Researcher: A tyrosine on a helix of the target sits among loops from both chains of our antibody Fv. The target is a halobacterial output domain-containing protein from Halobacteria.

Target sequence: MTDPPDDEIVHRTLETDREQPVVQIAEVVAELEGKSHEQLTTTYEHLDHVLEYLFTTPPVPEAQVEITFSYEGYRITVEQDGSAQFVKT

Starting design: VH: EVQLVESGGGVVQPGGSLRLSCAASGFTFDDYKMSWIRQAPGKGLEWVSGIIISIDAVYYRDSVKGRFTISRDNSRKTLYLQMNSLRAEDTAVYYCARSLTTSPVPNGFGYWGQGTTVTVSS VL: DIVMTQTPLSLPVTPGEPASISCRSNQDLLYKDGDNLLEWYLQKPGQSPRLLIYKASNRASGVPDRFSGSGAGTDFTLRISRVEAEDVGVYYCMQSVNFLPTFGQGTKVDIK

Predicted starting complex, target first:
Amino acid sequence: MTDPPDDEIVHRTLETDREQPVVQIAEVVAELEGKSHEQLTTTYEHLDHVLEYLFTTPPVPEAQVEITFSYEGYRITVEQDGSAQFVKT
Amino acid sequence: EVQLVESGGGVVQPGGSLRLSCAASGFTFDDYKMSWIRQAPGKGLEWVSGIIISIDAVYYRDSVKGRFTISRDNSRKTLYLQMNSLRAEDTAVYYCARSLTTSPVPNGFGYWGQGTTVTVSS
Amino acid sequence: DIVMTQTPLSLPVTPGEPASISCRSNQDLLYKDGDNLLEWYLQKPGQSPRLLIYKASNRASGVPDRFSGSGAGTDFTLRISRVEAEDVGVYYCMQSVNFLPTFGQGTKVDIK
Repeated sequence: MTDPPDDEIVHRTLETDREQPVVQIAEVVAELEGKSHEQLTTTYEHLDHVLEYLFTTPPVPEAQVEITFSYEGYRITVEQDGSAQFVKT
Repeated sequence: EVQLVESGGGVVQPGGSLRLSCAASGFTFDDYKMSWIRQAPGKGLEWVSGIIISIDAVYYRDSVKGRFTISRDNSRKTLYLQMNSLRAEDTAVYYCARSLTTSPVPNGFGYWGQGTTVTVSS
Repeated sequence: DIVMTQTPLSLPVTPGEPASISCRSNQDLLYKDGDNLLEWYLQKPGQSPRLLIYKASNRASGVPDRFSGSGAGTDFTLRISRVEAEDVGVYYCMQSVNFLPTFGQGTKVDIK
């Protein structure tokens, strides 16, 4: 019986007008892991630039773009409106 | 010299699967964005999927989400496209393409392979 | 999707004469850094596409200077100042202002 429970997917909303979106992701992962975000990598220039681009180049509403990447033991999918899903790997 | 060589195309029935490969050489594989772009017979170009290799970030056009998976093997300098649940409208020549520069933002497709043909028919 | 519309779709040319291809988008292609994220490609018969122009007006490496791009916002033009026989093929514009690149439908350039 395969039953992937919905609680394996953590939903959060990132602030799309805030700089350094990797810091926001680190804050969420730290909360989920019971750690300080200072224990996680928060300087990741390439990912920051990609996410900043994602948030500043909105699509037409019918074609919501998403990008999926790995960070600190999580597979994360982020949409242009800031909606994010975190799945522990 | 930058080279991209696609392989893995073939003829399959609807609902079937294929895995495309793109062997890359002549550049630092990890530094670039790569994409699959397809062209149906007698039609124009359509972007399918992309990857930002340095951060393993992937994205897809809506019509292939959940059916296609882009991936890579850095040690073999090879890009892949796993295509599942294939449909007649997926029939096309599939090109592998590399970004013009290493910038994480879009800057066009500076290098293209010769393409591999996928035919989905009964 | 951002819709890219090319005109004309078929362009018979005489070698030595100029040619122009228009590309129009239904949305502004101006990125926040001031660049217009619009590319031009040529697909010669039996070949893969080749990048000609990026960011509306910059020639890619190895592209002859008879090719030039111009325009901004939603209206763009590719110009060939003196067409040569080797310029035959299908020309595509593409927007890259968002993660979902889209191409125009193509302009087939042929010798008369």

Modeller: That tyrosine is Y53. Numbering runs sequentially along each chain; binder residues carry VH or VL, and unprefixed residues are the target's. Every structure and binding effect here is computed, not measured.

Researcher: The first mutant is VH D56S/P106R. The aspartate forms a salt bridge and a backbone hydrogen bond with R75, and the proline rests on Y53. Can this mutant out-bind the starting design?

Modeller: No, it is predicted to fall short. The serine only grazes T68 and F69, and the arginine hardly reaches Y53. Losing either the charge pair or the ring packing could explain it.

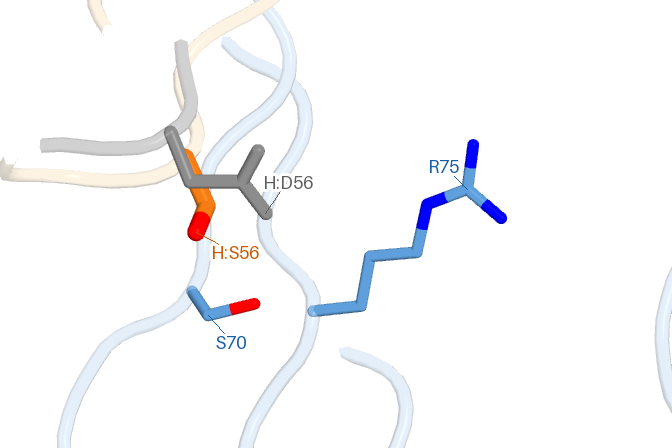
VH D56S near S70 and R75, with the old side chain gray, the new one orange and target residues blue. Only one of the repeated predictions is pictured each time, with dashes for its possible hydrogen bonds; the text counts only contacts that most of the models share.

Researcher: VH S54M/D56Y replaces the serine that hydrogen-bonds to H46 and the aspartate paired with R75. Does it do anything to binding?

Modeller: Yes, it greatly weakens predicted binding. No reliable pose emerges, so I can only infer that bulky side chains substitute poorly for these small polar ones.

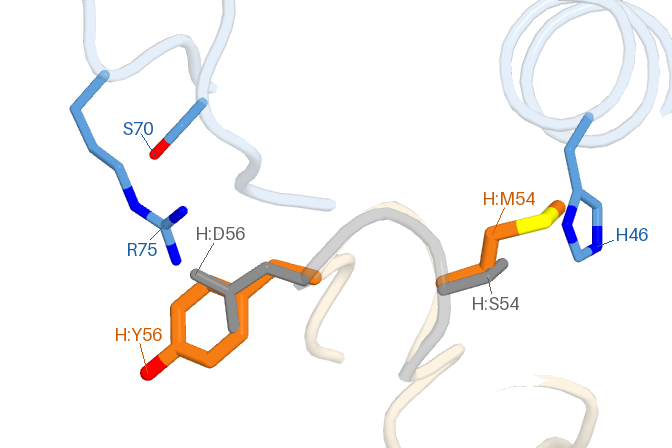
VH S54M/D56Y laid onto the earlier pose, with H46, S70 and R75.

Researcher: VL N98 makes a backbone hydrogen bond to Y53, while VL F99 nestles among V50, Y53, L54, V65 and I67. Would VL N98P/F99W make the binder better?

Modeller: Probably not; it looks worse in the prediction. The proline loses that bond, and the tryptophan misses I67. VH S54 also lets go of H46. A stiffer loop or an oversized ring may shift the fit.

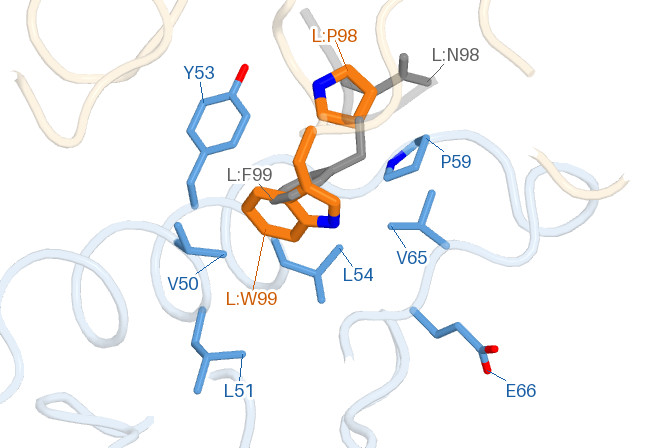
VL N98P/F99W with V50, Y53, L54 and V65.

Researcher: VH A57 touches I67, VH V58 pairs backbone to backbone with T68, and VH P106 meets Y53. Which way does affinity move with VH A57E/V58Y/P106F?

Modeller: Sharply downward, as modelled, with no dependable pose. A charge beside hydrophobic I67 may be costly, but so may either new ring.

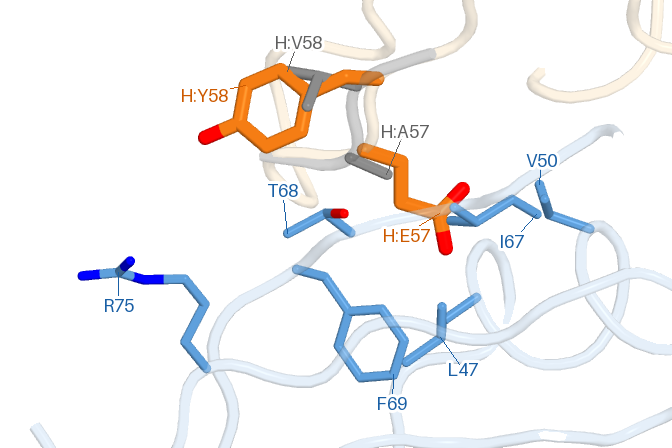
VH A57E/V58Y with I67, T68, F69 and R75.

Researcher: VH D56N/V58I/Y59R changes the residues contacting R75, T68 and I67, respectively. Can it out-bind the running best?

Modeller: No, it is predicted to fall far short, and its placement is uncertain. Removing an acid and adding a base plausibly suits the neighborhood of R75 poorly.

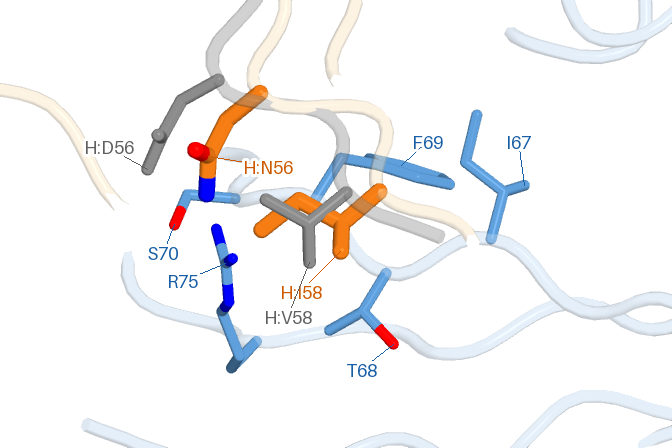
VH D56N/V58I laid onto the earlier pose, with I67, T68 and R75.

Researcher: VH P104 leans against H49. Does VH P104F affect binding at all?

Modeller: Not really; it is computed to be about neutral. The ring reaches H46, H49 and V50, but VH I55 loses Y44, so gain and loss may cancel. The starting design remains the running best.

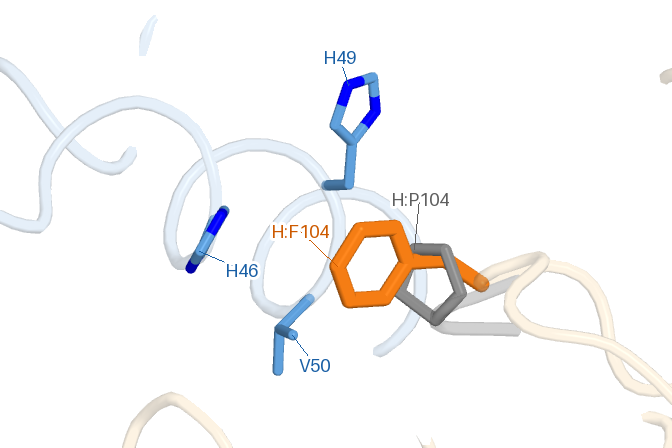
VH P104F with H46, H49 and V50.

Researcher: VL F99Y adds a hydroxyl to the ring lying among V50, Y53, L54, V65 and I67. Would that improve the binder?

Modeller: Probably not; predicted binding is far worse, and no trustworthy pose remains. This largely hydrophobic patch probably cannot repay the cost of stripping water from a hydroxyl.

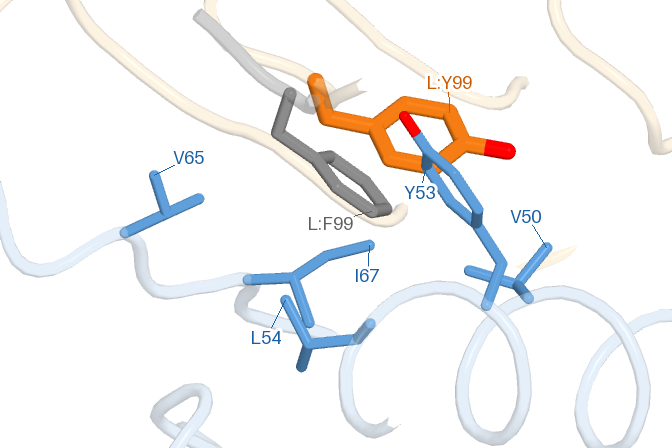
VL F99Y laid onto the earlier pose, with V50, Y53, L54, V65 and I67.

Researcher: VL L100 sits against V65. Which direction does affinity take with VL L100N?

Modeller: Upward, in the prediction, making this the running best. Asparagine only brushes V65, so the contacts don't explain the gain. Perhaps a polar residue suits the loop better.

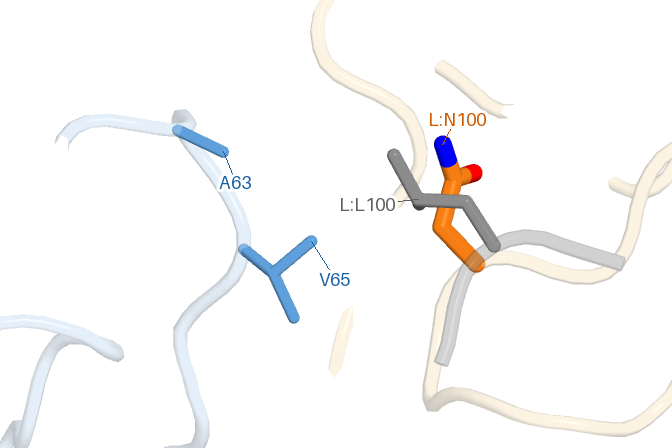
VL L100N with A63 and V65.

Researcher: Next comes VH I52D with VL F99Y. The isoleucine touches V50, and the phenylalanine V50, Y53, L54 and I67. Can this beat the running best?

Modeller: No, its computed binding is much weaker. The aspartate trades V50 for a hydrogen bond to H46. The tyrosine bonds to the V50 backbone but loses I67. The new bonds apparently cannot replace hydrophobic packing.

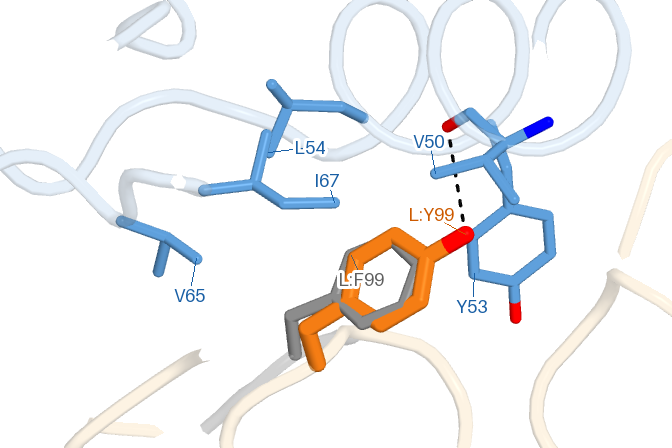
VL F99Y among V50, Y53, L54, V65 and I67.

Researcher: VH V58 lies along T68, VH G108 has no lasting target contact, and VL V97 makes a backbone hydrogen bond to Y53. Does VH V58E/G108A with VL V97L change binding?

Modeller: Yes, it is predicted to weaken it. Both backbone bonds survive and the glutamate gains a salt bridge to R75, so the contacts leave the loss unexplained.

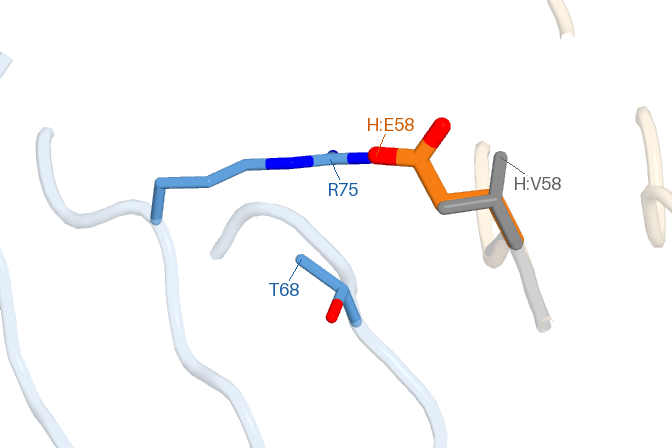
VH V58E with T68 and R75.

Researcher: VH I55 currently touches Y44 and L47, and VL V97 bonds to Y53. Would VH I55L with VL V97L make a better binder?

Modeller: Probably, yes; the prediction improves, and both join the running best. VH L55 adds H46, while VL L97 keeps its bond and reaches P58. Broader packing may help, though neither mutation can take sole credit.

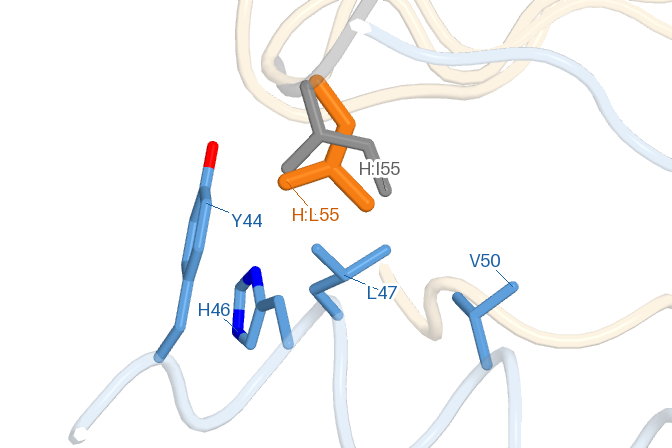
VH I55L with Y44, H46, L47 and V50.

Researcher: VL Y31 rests against Y53 and T57, and VL N100 skims V65. Where does affinity go with VL Y31F/N100S?

Modeller: Downward, as computed. Phenylalanine keeps Y53 but loses T57, while serine still only skims V65. The missing hydroxyl may matter, or asparagine may support the loop better.

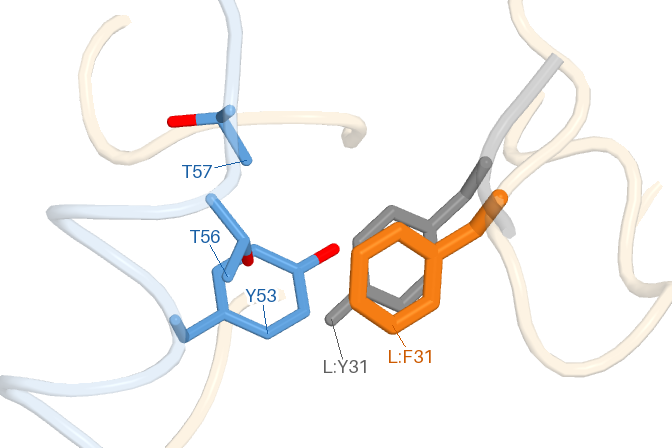
VL Y31F with Y53, T56 and T57.

Researcher: Consider VH V58E with VL D35E/N98S. The valine pairs with T68, the aspartate has no stable contact, and the asparagine lightly touches Y53, T57 and P58. Can it out-bind the running best?

Modeller: No, it is expected to bind less well. VH E58 keeps T68 and again bridges to R75, VL E35 stays clear, and VL S98 grazes V65. The cause is unclear, but that bridge again accompanies no improvement.

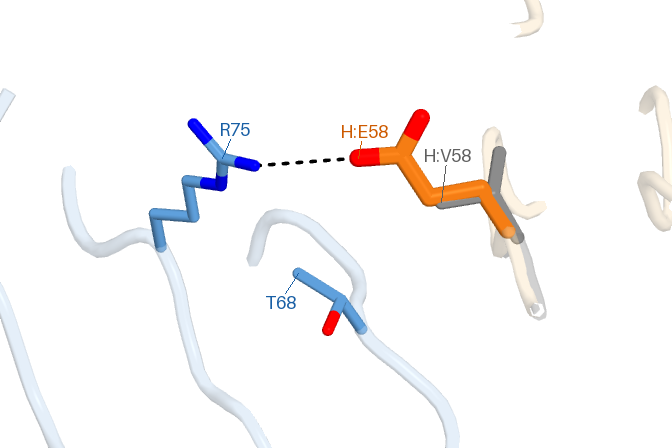
VH V58E beside T68 and R75.

Researcher: VH Y59 contacts I67, VH P106 contacts Y53, and VL N98 brushes Y53, T57 and P58. Does VH Y59L/P106G with VL N98V do anything?

Modeller: Yes, it weakens modelled binding greatly. The leucine leaves I67 and the glycine has no steady contact. The valine meets Y53 and VL K32 pairs with E52, but lost packing and a more flexible CDR-H3 may outweigh that.

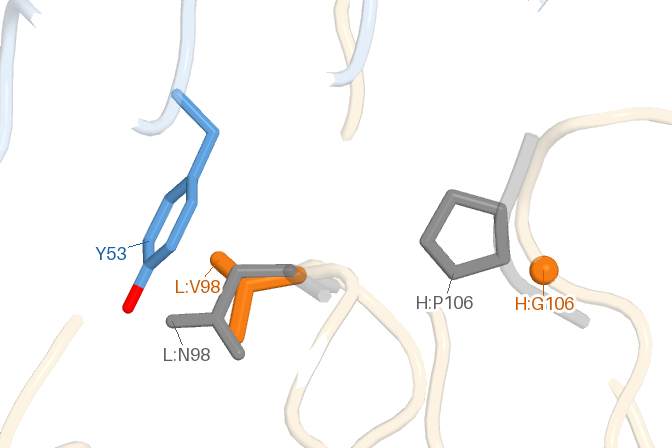
VL N98V and VH P106G around Y53, with the old binder laid onto the new pose.

Researcher: VH V105 lies against H49 and Y53, while VL L97 bonds to Y53 and touches P58. Would VH V105A with VL L97E help?

Modeller: Probably not; the prediction is far worse. Alanine retains only Y53, and glutamate loses both the backbone bond and P58. A salt bridge from VH K65 to E66 also disappears. Less hydrophobic bulk around Y53 may loosen the wider interface.

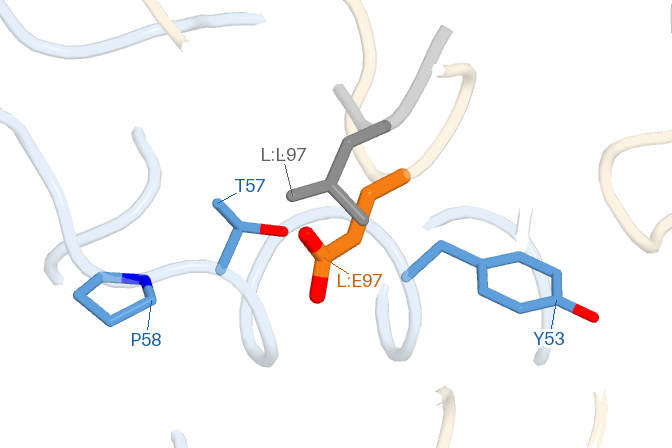
VL L97E with Y53, T57 and P58.

Researcher: VH I52F/V105Y enlarges the isoleucine on V50 and the valine on H49 and Y53. Which way does affinity move?

Modeller: Steeply downward, in the prediction. The rings keep those partners and phenylalanine adds I67, although VH P104 loses V50. The contacts hardly explain so large a drop; crowding against the helix is one possibility.

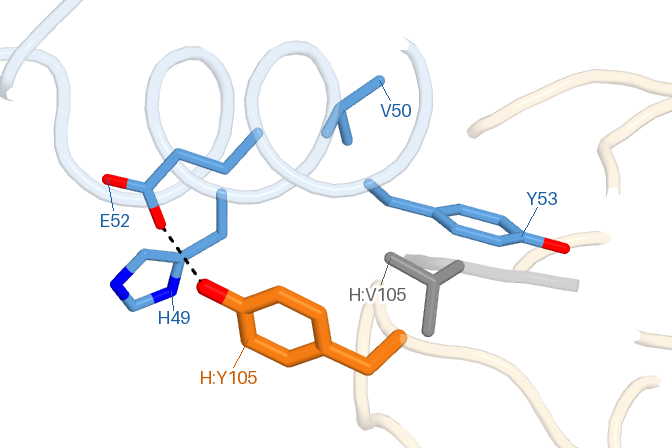
VH V105Y with H49, V50, E52 and Y53.

Researcher: VH K33 has no steady target contact, VH L55 touches Y44, H46 and L47, and VL N98 grazes Y53, T57 and P58. Can VH K33L/L55I with VL N98S out-bind the running best?

Modeller: Yes, it is predicted to, and these mutations are kept. The serine hydrogen-bonds to E62, the restored isoleucine trades H46 for V50, and VH L33 stays off the target. VH S54 regains its bond to H46, VH V105 reaches V50, and VL I2 meets E62. The gain may be shared, since VL N98S also appears in a losing mutant.

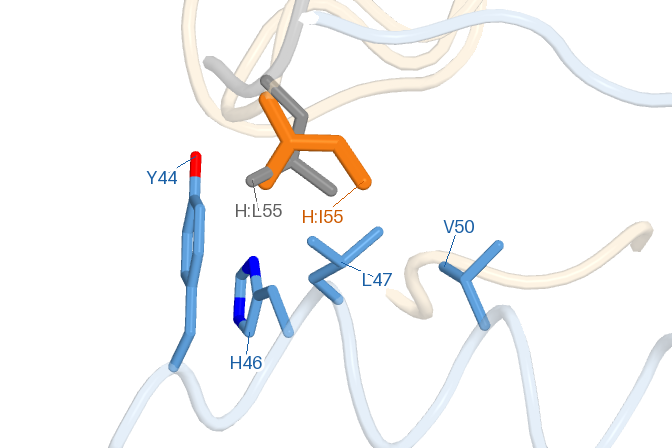
VH L55I with Y44, H46, L47 and V50.

Researcher: Which design comes out best overall?

Modeller: That one, with far better predicted binding than the start. Its net changes are VH K33L and VL V97L/N98S/L100N.

Final design: VH: EVQLVESGGGVVQPGGSLRLSCAASGFTFDDYLMSWIRQAPGKGLEWVSGIIISIDAVYYRDSVKGRFTISRDNSRKTLYLQMNSLRAEDTAVYYCARSLTTSPVPNGFGYWGQGTTVTVSS VL: DIVMTQTPLSLPVTPGEPASISCRSNQDLLYKDGDNLLEWYLQKPGQSPRLLIYKASNRASGVPDRFSGSGAGTDFTLRISRVEAEDVGVYYCMQSLSFNPTFGQGTKVDIK

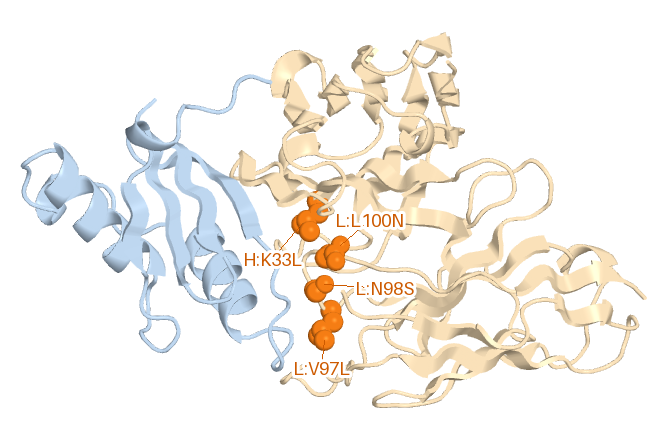
The final complex, with the target pale blue, the binder pale orange and side chains that differ from the start as orange spheres.

Researcher: What does this target want from a binder?

Modeller: The predictions favor closely fitted hydrophobic contacts around V50 and Y53. The clearest case is VL F99, which also reaches L54 and I67 and fares badly with just an added hydroxyl. Aliphatic VH I52, VH I55 and VH V105 cover the helix, while VH P106, VL Y31 and VL L97 surround Y53. Most of those preferences come from combined mutations, so they are less certain.

Around that core, the favored design keeps the backbone pairing of VH V58 with T68, and small hydrogen-bonding side chains at VH S54 for H46 and VL S98 for E62. Asparagine is preferred over leucine at VL 100. Every mutant replacing VH D56 fares worse, although its bridge to R75 is absent from the final model.

The predictions argue against putting charges or hydroxyls in the hydrophobic patch, enlarging VH I52 and VH V105 together into rings, or assuming that an extra salt bridge means tighter binding.